# A nanobody against 3-isopropylmalate dehydratase

The surface that the nanobody covered on bacterial 3-isopropylmalate dehydratase consisted of a strand near the amino terminus, the surrounding loops, and parts of another strand and a helix. It offered acidic side chains, exposed backbone and a hydrophobic patch.

Target sequence: MSISNTIVVDGKVWKFGDDINTDFMAPSFSKGMEWEQAKKTILHIHEGFTEGVAEGDVIVAGANFGCGSSRQQAPANLKMLGIGCVVAESFGRIFFRNAVAIALPVMACPGISEAFNEGDDLQLDFEKSLVKNVTQGTEMQGALMPEDLLKIVRAGGVMAVLKEEAAA

Starting nanobody: QVQLVESGGGMVQPGGSLRLSCAASGFTFSKYRMSWVRRAPGKGPEWVSSIRYDGASKLYADSVKGRFTISRDNAKNTLYLQMNSLKPEDTALYYCAKGRGSFVFGFADWGQGTQVTVSS

A model of the two together, with the target as the first chain:
């Protein structure tokens, strides 16, 4: 694997159900809060999520993740929490597009809900759209990623490598 | 501010062993993926190994698999690399790197490195 060409996520799964709308990700009542307070409101319907989520963790969800009204802050909040990607049965169209625009990795993967338990280890190769459940030793094929998303995500990895080369 | 200080490098004969350490400070160590990256003479950086924040996932480049073991002690904010069966091609400056975002190969900060030289 080349550092500059490989997009791999490896994280612990936080599992959600169907119809997780954008209000759970960017509640109206959190508008105007400082980030340290606002982050405690994100997806708090999942007990322990806001306290336990760590950099690179993954959301696995059911149908219509990000449904409801358009809120640019919804995918931005997930990215600011350090979520490595969201893999769901399906997405709200506007949420998916907004996530791509800010380089939050998102992938539709039918069957994902039944394939993963809370706390399982998930590895995802975005170039192949290959999803592995490392805990259970299984794998499955997700939807192909839009080229614009791949370019944006690769640029983030390239930026980190370029910064280290410049510092040397 | 983030600080990463590598140690444990040196000169060894082929077949020898070394243990690298990286002392980390200035961030919540237990929340981040950590990696070893090396740079051989005349070459660009090569990813060696990564370990997830909880220690439950360890990944290795094919060139070191079976010979190197990554580990971390979150209570001591320290990252380790046990290197066994060393070969001349392992000669490089070894860097400890803090993860950036979600990606295995994303690096936000790194130290000054520790030199490993494998020669007879």
């Amino acid at each position: 694997m080349s550092i500059s060409n490989t997009i791999v996520v490896d994280g612990k799964v936080w599992k959600f159900g169907d119809d997780i709308n954008t209000d759970f990700m960017a509640p109206s009542f959190s508008k105007g809060m400082e980030w340290e307070q606002a982050k405690k409101t994100i997806l708090h319907i999942h007990e322990g999520f806001t306290e336990g989520v760590a950099e690179g963790d993954v959301i696995v969800a059911g149908a219509n993740f990000g449904c409801g009204s358009s809120r640019q802050q919804a995918p931005a909040n997930l990215k600011m929490l350090g979520i490595g990607c969201v893999v769901a049965e399906s997405f709200g169209r506007i949420f998916f597009r907004n996530a791509v625009a800010i380089a939050l990795p998102v992938m539709a993967c039918p069957g994902i809900s039944e394939a993963f338990n809370e706390g399982d280890d998930l590895q995802l190769d975005f170039e192949k759209s290959l999803v592995k459940n490392v805990t259970q030793g299984t794998e499955m094929q997700g939807a192909l990623m839009p080229e614009d998303l791949l370019k944006i995500v690769r640029a983030g990895g390239v930026m980190a490598v370029l910064k280290e080369e410049a510092a040397a | 501010q983030v600080q990463l200080v590598e140690s444990g490098g040196g000169m060894v004969q082929p077949g020898g062993s070394l243990r690298l350490s990286c002392a980390a400070s200035g961030f919540t160590f237990s929340k981040y993926r950590m990696s070893w990256v090396r740079r051989a003479p005349g070459k660009g950086p090569e990813w060696v190994s990564s370990i997830r924040y909880d220690g439950a996932s360890k990944l290795y480049a094919d060139s070191v698999k079976g010979r190197f073991t990554i580990s971390r002690d979150n209570a001591k904010n320290t990252l380790y690399l046990q290197m066994n069966s060393l070969k001349p091609e392992d000669t490089a400056l070894y860097y400890c790197a803090k993860g950036r975002g979600s990606f295995v190969f994303g690096f936000a900060d790194w130290g000054q490195g520790t030199q490993v030289t494998v020669s007879s």

All structures and binding outcomes here are predictions, with no laboratory measurement behind them. Residues are numbered sequentially along each chain, rather than by an antibody scheme.

In the starting model, Lys31 and Tyr32 of the binder's CDR1 lay against target Ala54 and Glu55. In CDR2, Arg52 formed salt bridges with target Asp10 and Asp121. In CDR3, Phe103 rested among target Ile7, Val9, Pro105, Phe126 and Val153. Each step mutated the best design so far, called the reference, and was compared with it.

## 1. Tyr53 to Asp, Ser57 to Lys

Mutating Tyr53 to Asp and Ser57 to Lys in CDR2 greatly reduced predicted binding. The tyrosine had lain against target Lys12 and Ala54 and hydrogen-bonded to target Asp57, while the serine had bonded to target Asp10. The variant could not be placed reliably, but repulsion between its new aspartate and target Asp57 may have contributed.

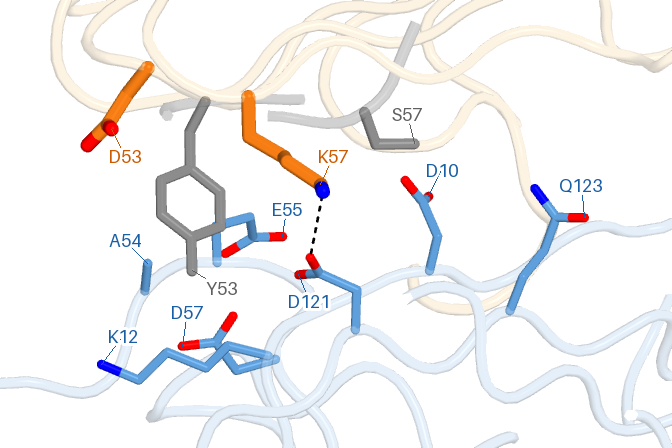
Tyr53 to Asp and Ser57 to Lys near target Asp10, Lys12 and Asp57, with old side chains gray, new ones orange and target residues blue. These views use one predicted model apiece and draw its polar contacts as dashes; some don't hold up in repeat predictions, and the text doesn't count them.

## 2. Tyr32 to Arg, Val104 to Thr

The variant with Tyr32 to Arg in CDR1 and Val104 to Thr in CDR3 came out far behind in the prediction. Tyr32 had leaned on target Glu55, and Val104 had met target Val8 through both packing and a backbone hydrogen bond. Threonine's hydroxyl might suit that nonpolar neighbour poorly, although no dependable structure emerged to show it.

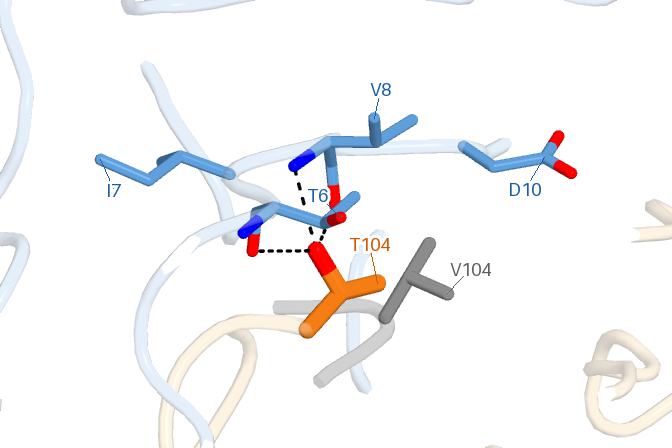
Val104 to Thr beside target Thr6, Ile7 and Val8.

## 3. Arg52 to Tyr, Phe105 to Tyr

Together, Arg52 to Tyr in CDR2 and Phe105 to Tyr in CDR3 were predicted to be severely damaging. The first removed the charge that had paired with target Asp10 and Asp121. The second added a hydroxyl to a ring lying against target Met1 and Thr6. Lost salt bridges were a plausible cause, but the variant's position was uncertain.

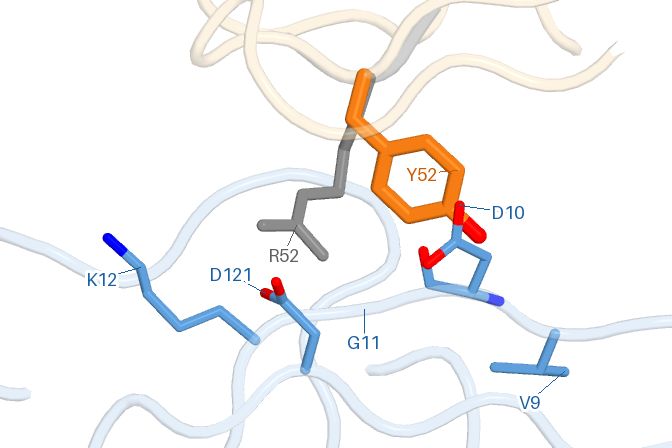
Arg52 to Tyr near target Asp10 and Asp121, with the variant laid onto the reference pose.

## 4. Phe103 to Leu, Asp109 to Asn

Predicted binding was essentially unchanged by Phe103 to Leu and Asp109 to Asn, both in CDR3. Of the ring's hydrophobic partners, the smaller leucine kept only target Val153, and binder position 109 made no lasting contact in either form. Binder Arg52 gained packing against target Lys12. The contacts did not clearly explain this tolerance, and the starting design remained the reference.

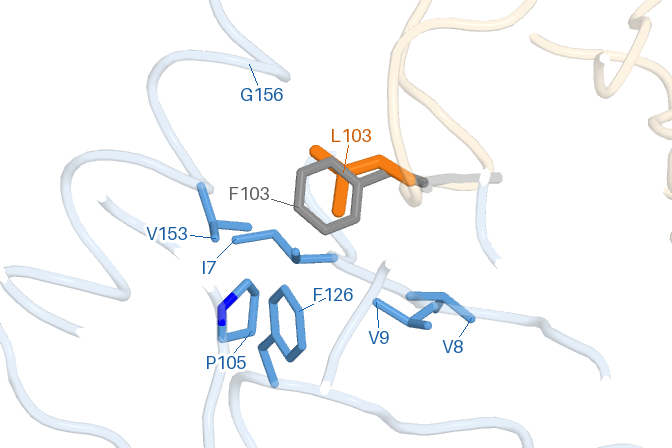
Phe103 to Leu among target Ile7, Val9, Phe126 and Val153.

## 5. Arg52 to Lys, Gly106 to Gln

With Arg52 to Lys in CDR2 and Gly106 to Gln in CDR3, the nanobody was predicted to bind more weakly. No trustworthy complex was obtained. Lysine kept the charge but may have spanned target Asp10 and Asp121 less well than arginine's broad guanidinium group. Alternatively, replacing the glycine, which had no steady partner, may have restricted the loop.

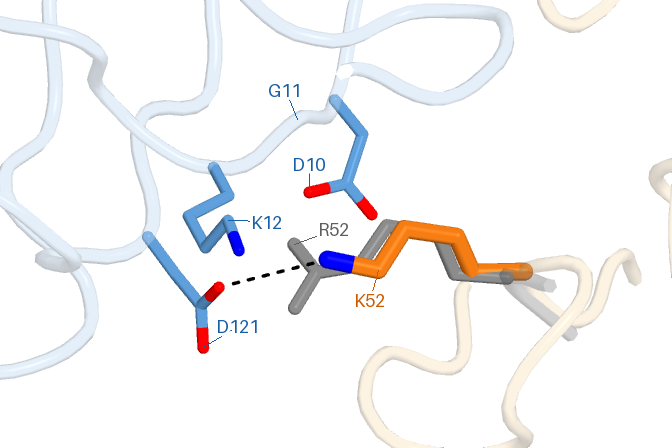
Arg52 to Lys beside target Asp10, Gly11 and Asp121.

## 6. Arg52 to Asp, Phe103 to Ile

Combining Arg52 to Asp in CDR2 with Phe103 to Ile in CDR3 sharply reduced predicted binding. A carboxylate replaced the cation facing target Asp10 and Asp121, and a branched chain replaced the ring on the hydrophobic patch. Charge repulsion seemed likely, though the binding geometry was unresolved and neither mutation was isolated.

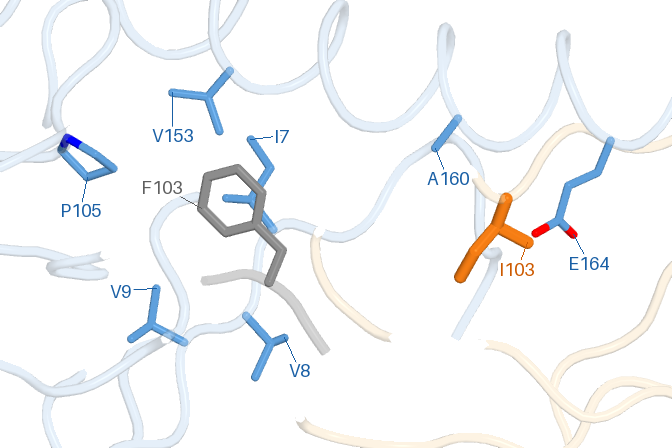
Phe103 to Ile near target Val9, Pro105 and Val153, with the variant superimposed on the reference pose.

## 7. Phe105 to Gly, Gly106 to Asp

The CDR3 mutations Phe105 to Gly and Gly106 to Asp were predicted to be highly advantageous, and the variant became the reference. Ring packing against target Met1 and Thr6 gave way to a hydrogen bond between the backbones of Gly105 and target Thr6. Asp106 found no steady partner.

The nanobody shifted, bringing its Trp47, Ser102 and Phe103 against target Thr6, Pro105 and Val8, respectively, while its Trp110 left target Glu164. A small, flexible residue may have let the loop settle closer, but the gain belonged to the pair.

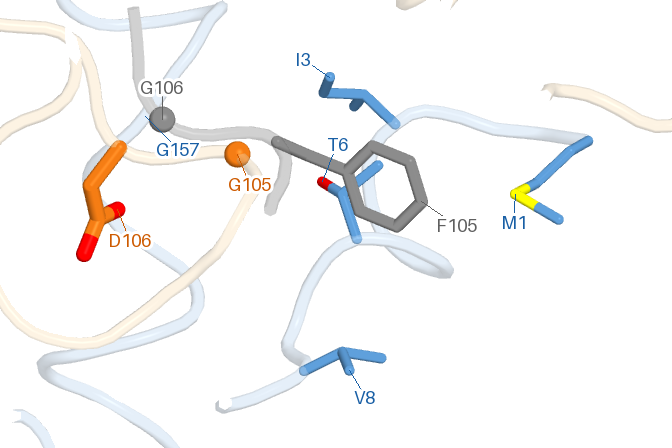
Phe105 to Gly and Gly106 to Asp near target Met1, Ile3 and Thr6.

## 8. Tyr32 to Lys, Tyr53 to Lys

Changing Tyr32 to Lys in CDR1 and Tyr53 to Lys in CDR2 left the variant far behind in the prediction. Lys32 formed a salt bridge with target Glu55, but Lys53 only grazed target Ala54 and lost the tyrosine's hydrogen bond to target Asp57. The binder moved, and its Lys31 lost hydrogen bonds to the target backbone. Added charge apparently could not replace the fit of the rings.

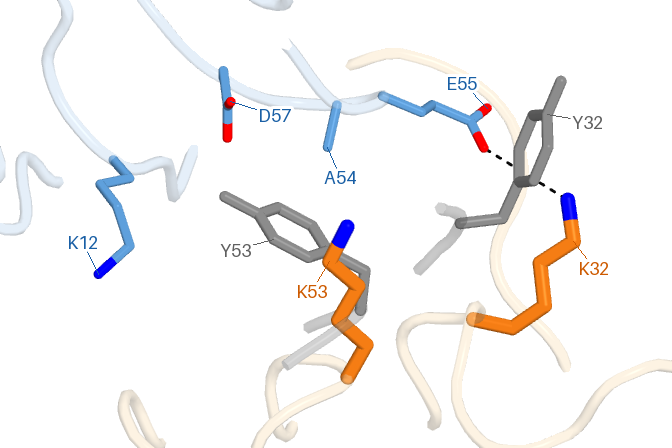
Tyr32 to Lys and Tyr53 to Lys around target Ala54, Glu55 and Asp57.

## 9. Ser57 to Arg, Phe107 to Val

Predicted binding was improved by Ser57 to Arg in CDR2 and Phe107 to Val in CDR3, and both were carried forward. Where serine had hydrogen-bonded to target Asp10, the longer arginine made a salt bridge and also reached target Asp121 and Val134. Phe107 had lacked a stable contact in the reference, whereas Val107 touched target Ile3 and bonded through its backbone to target Met1. Either gain may have mattered, although the binder shifted and its Arg33 lost target Asp10.

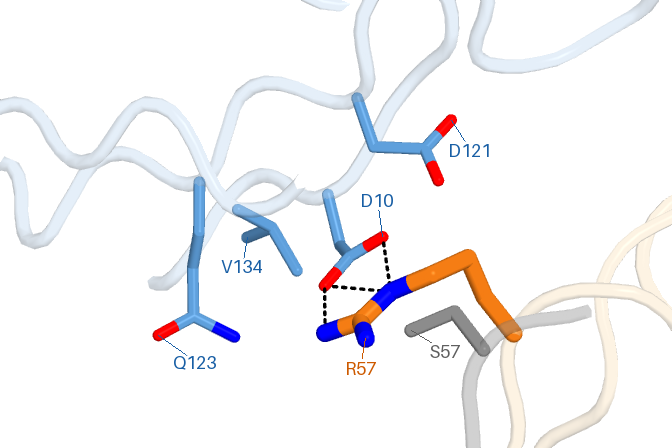
Ser57 to Arg beside target Asp10, Asp121 and Val134.

## 10. Tyr53 to Asn, Arg57 to Lys, Ser102 to Val, Phe103 to Thr

A variant carrying Tyr53 to Asn, Arg57 to Lys, Ser102 to Val and Phe103 to Thr was predicted to bind far more weakly. It had no well-defined placement. In CDR2, the side chains that had met target Asp57 and Asp10 were shortened. CDR3 lost both the hydroxyl that had bonded to the backbone of target Gly84 and the ring covering the hydrophobic patch, so the losses may have been cumulative.

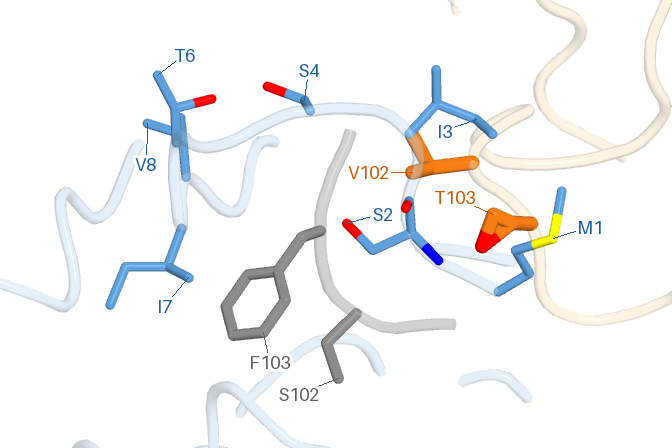
Phe103 to Thr and Ser102 to Val with target Thr6, Ile7 and Val8, the variant overlaid on the reference pose.

## 11. Gly99 to Ser, Ser102 to Asp, Gly105 to Pro, Val107 to Pro

Within CDR3, Gly99 to Ser, Ser102 to Asp, Gly105 to Pro and Val107 to Pro were together predicted to be very damaging. Gly99 had only brushed the target, but Gly105 and Val107 had made backbone hydrogen bonds with target Ile3 and Met1. Proline, rigid and lacking an amide hydrogen, could disrupt such pairing, and aspartate might not reproduce serine's bond to target Gly84. No reliable model was available to check either idea.

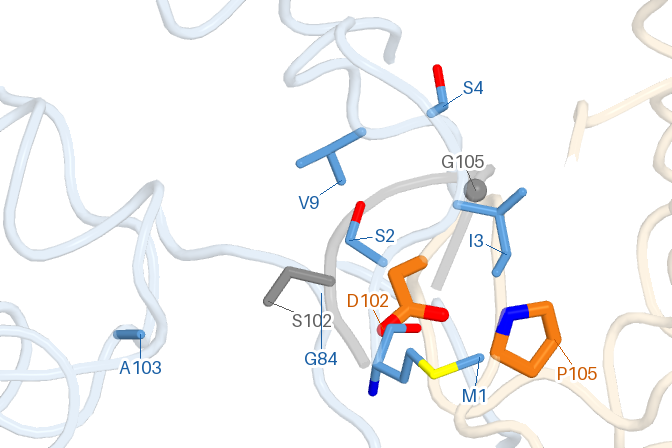
Ser102 to Asp and Gly105 to Pro with target Ile3 and Gly84, the variant laid onto the reference pose.

## 12. Arg57 to Ser, Arg100 to Ser

Arg57 to Ser in CDR2, made with Arg100 to Ser in CDR3, reduced predicted binding. Ser57 kept only a hydrogen bond to target Asp10, while binder position 100 skimmed target Glu55 before and after. Binder Arg33 and Arg52 gained salt bridges to that aspartate, evidently without compensating. As in step 9, the result suggested that arginine's reach was useful at binder position 57.

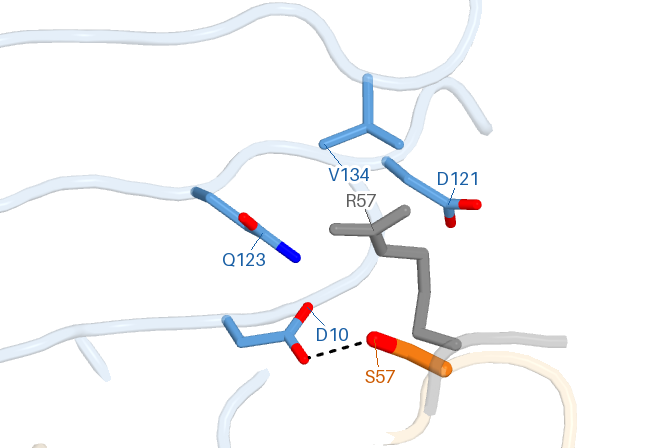
Arg57 to Ser near target Asp10, Asp121 and Val134.

## 13. Leu59 to Asp, Phe103 to Met

Predicted binding was much reduced after Leu59 to Asp in CDR2 and Phe103 to Met in CDR3. The leucine had rested on target Asp10, so aspartate probably brought like charges together. Flexible methionine may also have covered the hydrophobic patch less well than the ring, but the new contacts could not be established.

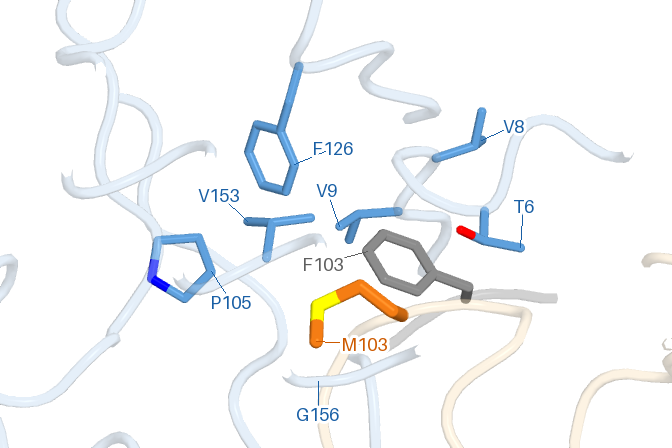
Phe103 to Met among target Val9, Pro105, Phe126 and Val153.

## 14. Tyr32 to Phe, Ala56 to Lys, Leu59 to Tyr, Val107 to Phe

The combination of Tyr32 to Phe, Ala56 to Lys, Leu59 to Tyr and Val107 to Phe came out ahead in the prediction and became the reference. In CDR2, Lys56 formed a salt bridge with target Asp121, where alanine had lacked a partner. Tyr59 kept leucine's packing on target Asp10, extended it to Val8, and hydrogen-bonded to target Asp10 and Gln123. Binder Arg52 also regained its salt bridge with that aspartate.

In CDR1, Phe32 still lay against target Glu55. In CDR3, Phe107 lost valine's backbone bond to target Met1, and Gly105 its bond to target Ile3. The CDR2 gains seemed to outweigh these losses.

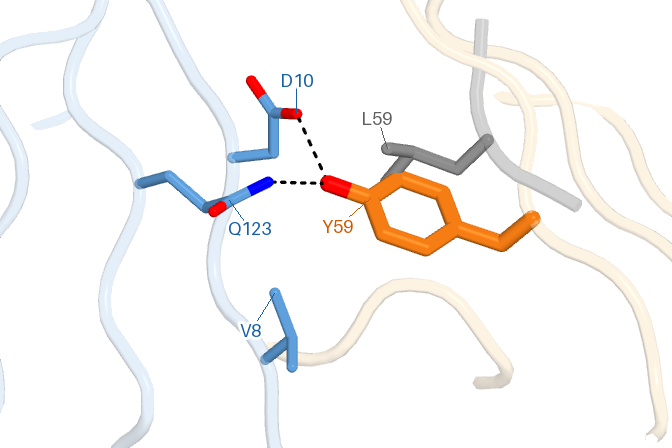
Leu59 to Tyr beside target Val8, Asp10 and Gln123.

## 15. Phe32 to Met, Phe103 to Leu

With Phe32 to Met in CDR1 and Phe103 to Leu in CDR3, the design was predicted to bind much more weakly. Methionine preserved the contact with target Glu55. Leucine retained target Ile7 and Val153 but lost Val8, Val9, Pro105 and Phe126. Because the same leucine was tolerated in step 4 despite losing contacts, either its cost depended on the surrounding design or Met32 contributed.

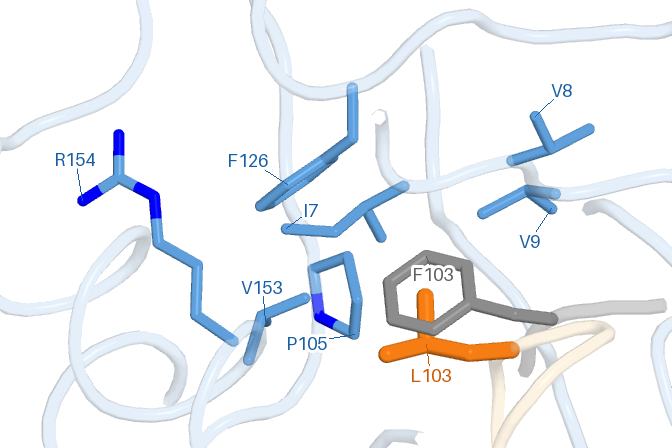
Phe103 to Leu near target Ile7, Pro105, Phe126 and Val153.

## 16. Lys56 to Arg, Tyr59 to Leu

The CDR2 pair Lys56 to Arg and Tyr59 to Leu was predicted to be damaging. Despite its charge, arginine did not keep the salt bridge to target Asp121. Leucine still touched target Asp10 but could not supply tyrosine's hydrogen bonds, and binder Arg52 lost its hold on that aspartate. This supported a role for these CDR2 positions in step 14, without separating them.

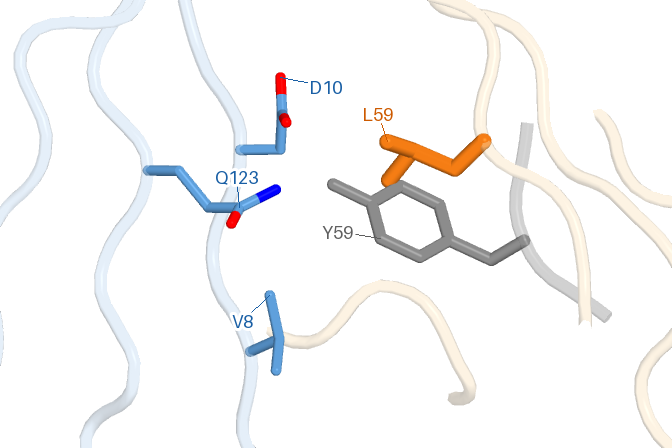
Tyr59 to Leu beside target Val8, Asp10 and Gln123.

## 17. Lys31 to Tyr, Tyr53 to Asn, Arg100 to Asn, Val104 to Thr

Lys31 to Tyr, Tyr53 to Asn, Arg100 to Asn and Val104 to Thr, spread across the three CDRs, put the variant far behind in the prediction. In a shifted complex, Tyr31 bonded to the backbone of target Leu81 instead of Glu51, and Asn100 remained marginal. Asn53 kept target Ala54 but lost Asp57, while Thr104 lost both packing and backbone pairing with target Val8. Those losses offered a likely explanation, consistent with steps 2 and 10.

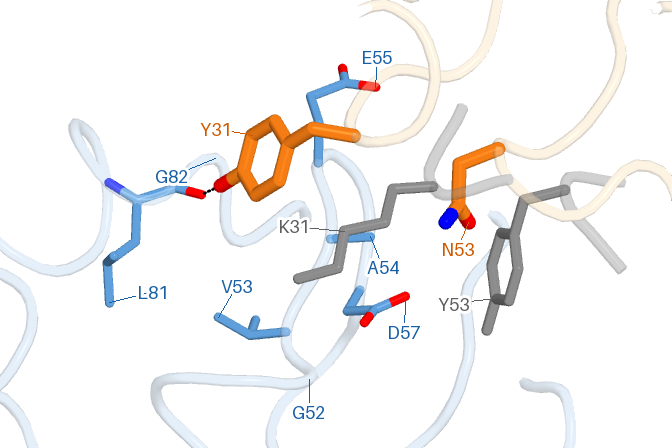
Lys31 to Tyr and Tyr53 to Asn near target Ala54, Glu55, Asp57 and Leu81.

## The final design and the target's preferences

The best design was that of step 14, which was predicted to bind far more tightly than the start. It carried Tyr32 to Phe, Ala56 to Lys, Ser57 to Arg, Leu59 to Tyr, Phe105 to Gly and Gly106 to Asp, with position 107 restored to phenylalanine.

Final nanobody: QVQLVESGGGMVQPGGSLRLSCAASGFTFSKFRMSWVRRAPGKGPEWVSSIRYDGKRKYYADSVKGRFTISRDNAKNTLYLQMNSLKPEDTALYYCAKGRGSFVGDFADWGQGTQVTVSS

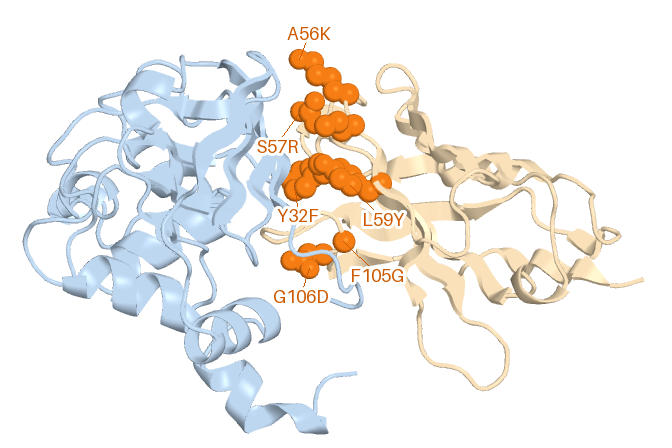
The final complex, with the target pale blue, the binder pale orange and side chains that differ from the start as orange spheres.

Since mutations were always combined, preferences at single positions remained inferences. Opposite target Asp10 and Asp121, the predictions favored a cationic CDR2 with Arg52, Lys56 and Arg57. They also favored tyrosines at binder positions 53 and 59, where a ring could pack while its hydroxyl formed hydrogen bonds. In CDR1, Lys31 and an aromatic residue at position 32 suited the target loop around Glu55.

In CDR3, the favored arrangement had Ser102 bonded to the target backbone, Phe103 across the hydrophobic patch and Val104 paired with the target strand, followed by Gly105 and Asp106. The predictions argued against acidic residues at binder positions 52, 53 and 59, prolines at 105 and 107, and threonine at 104. They gave no support to treating lysine and arginine as interchangeable, and a smaller residue at binder position 103 was tolerated only as leucine in the starting background.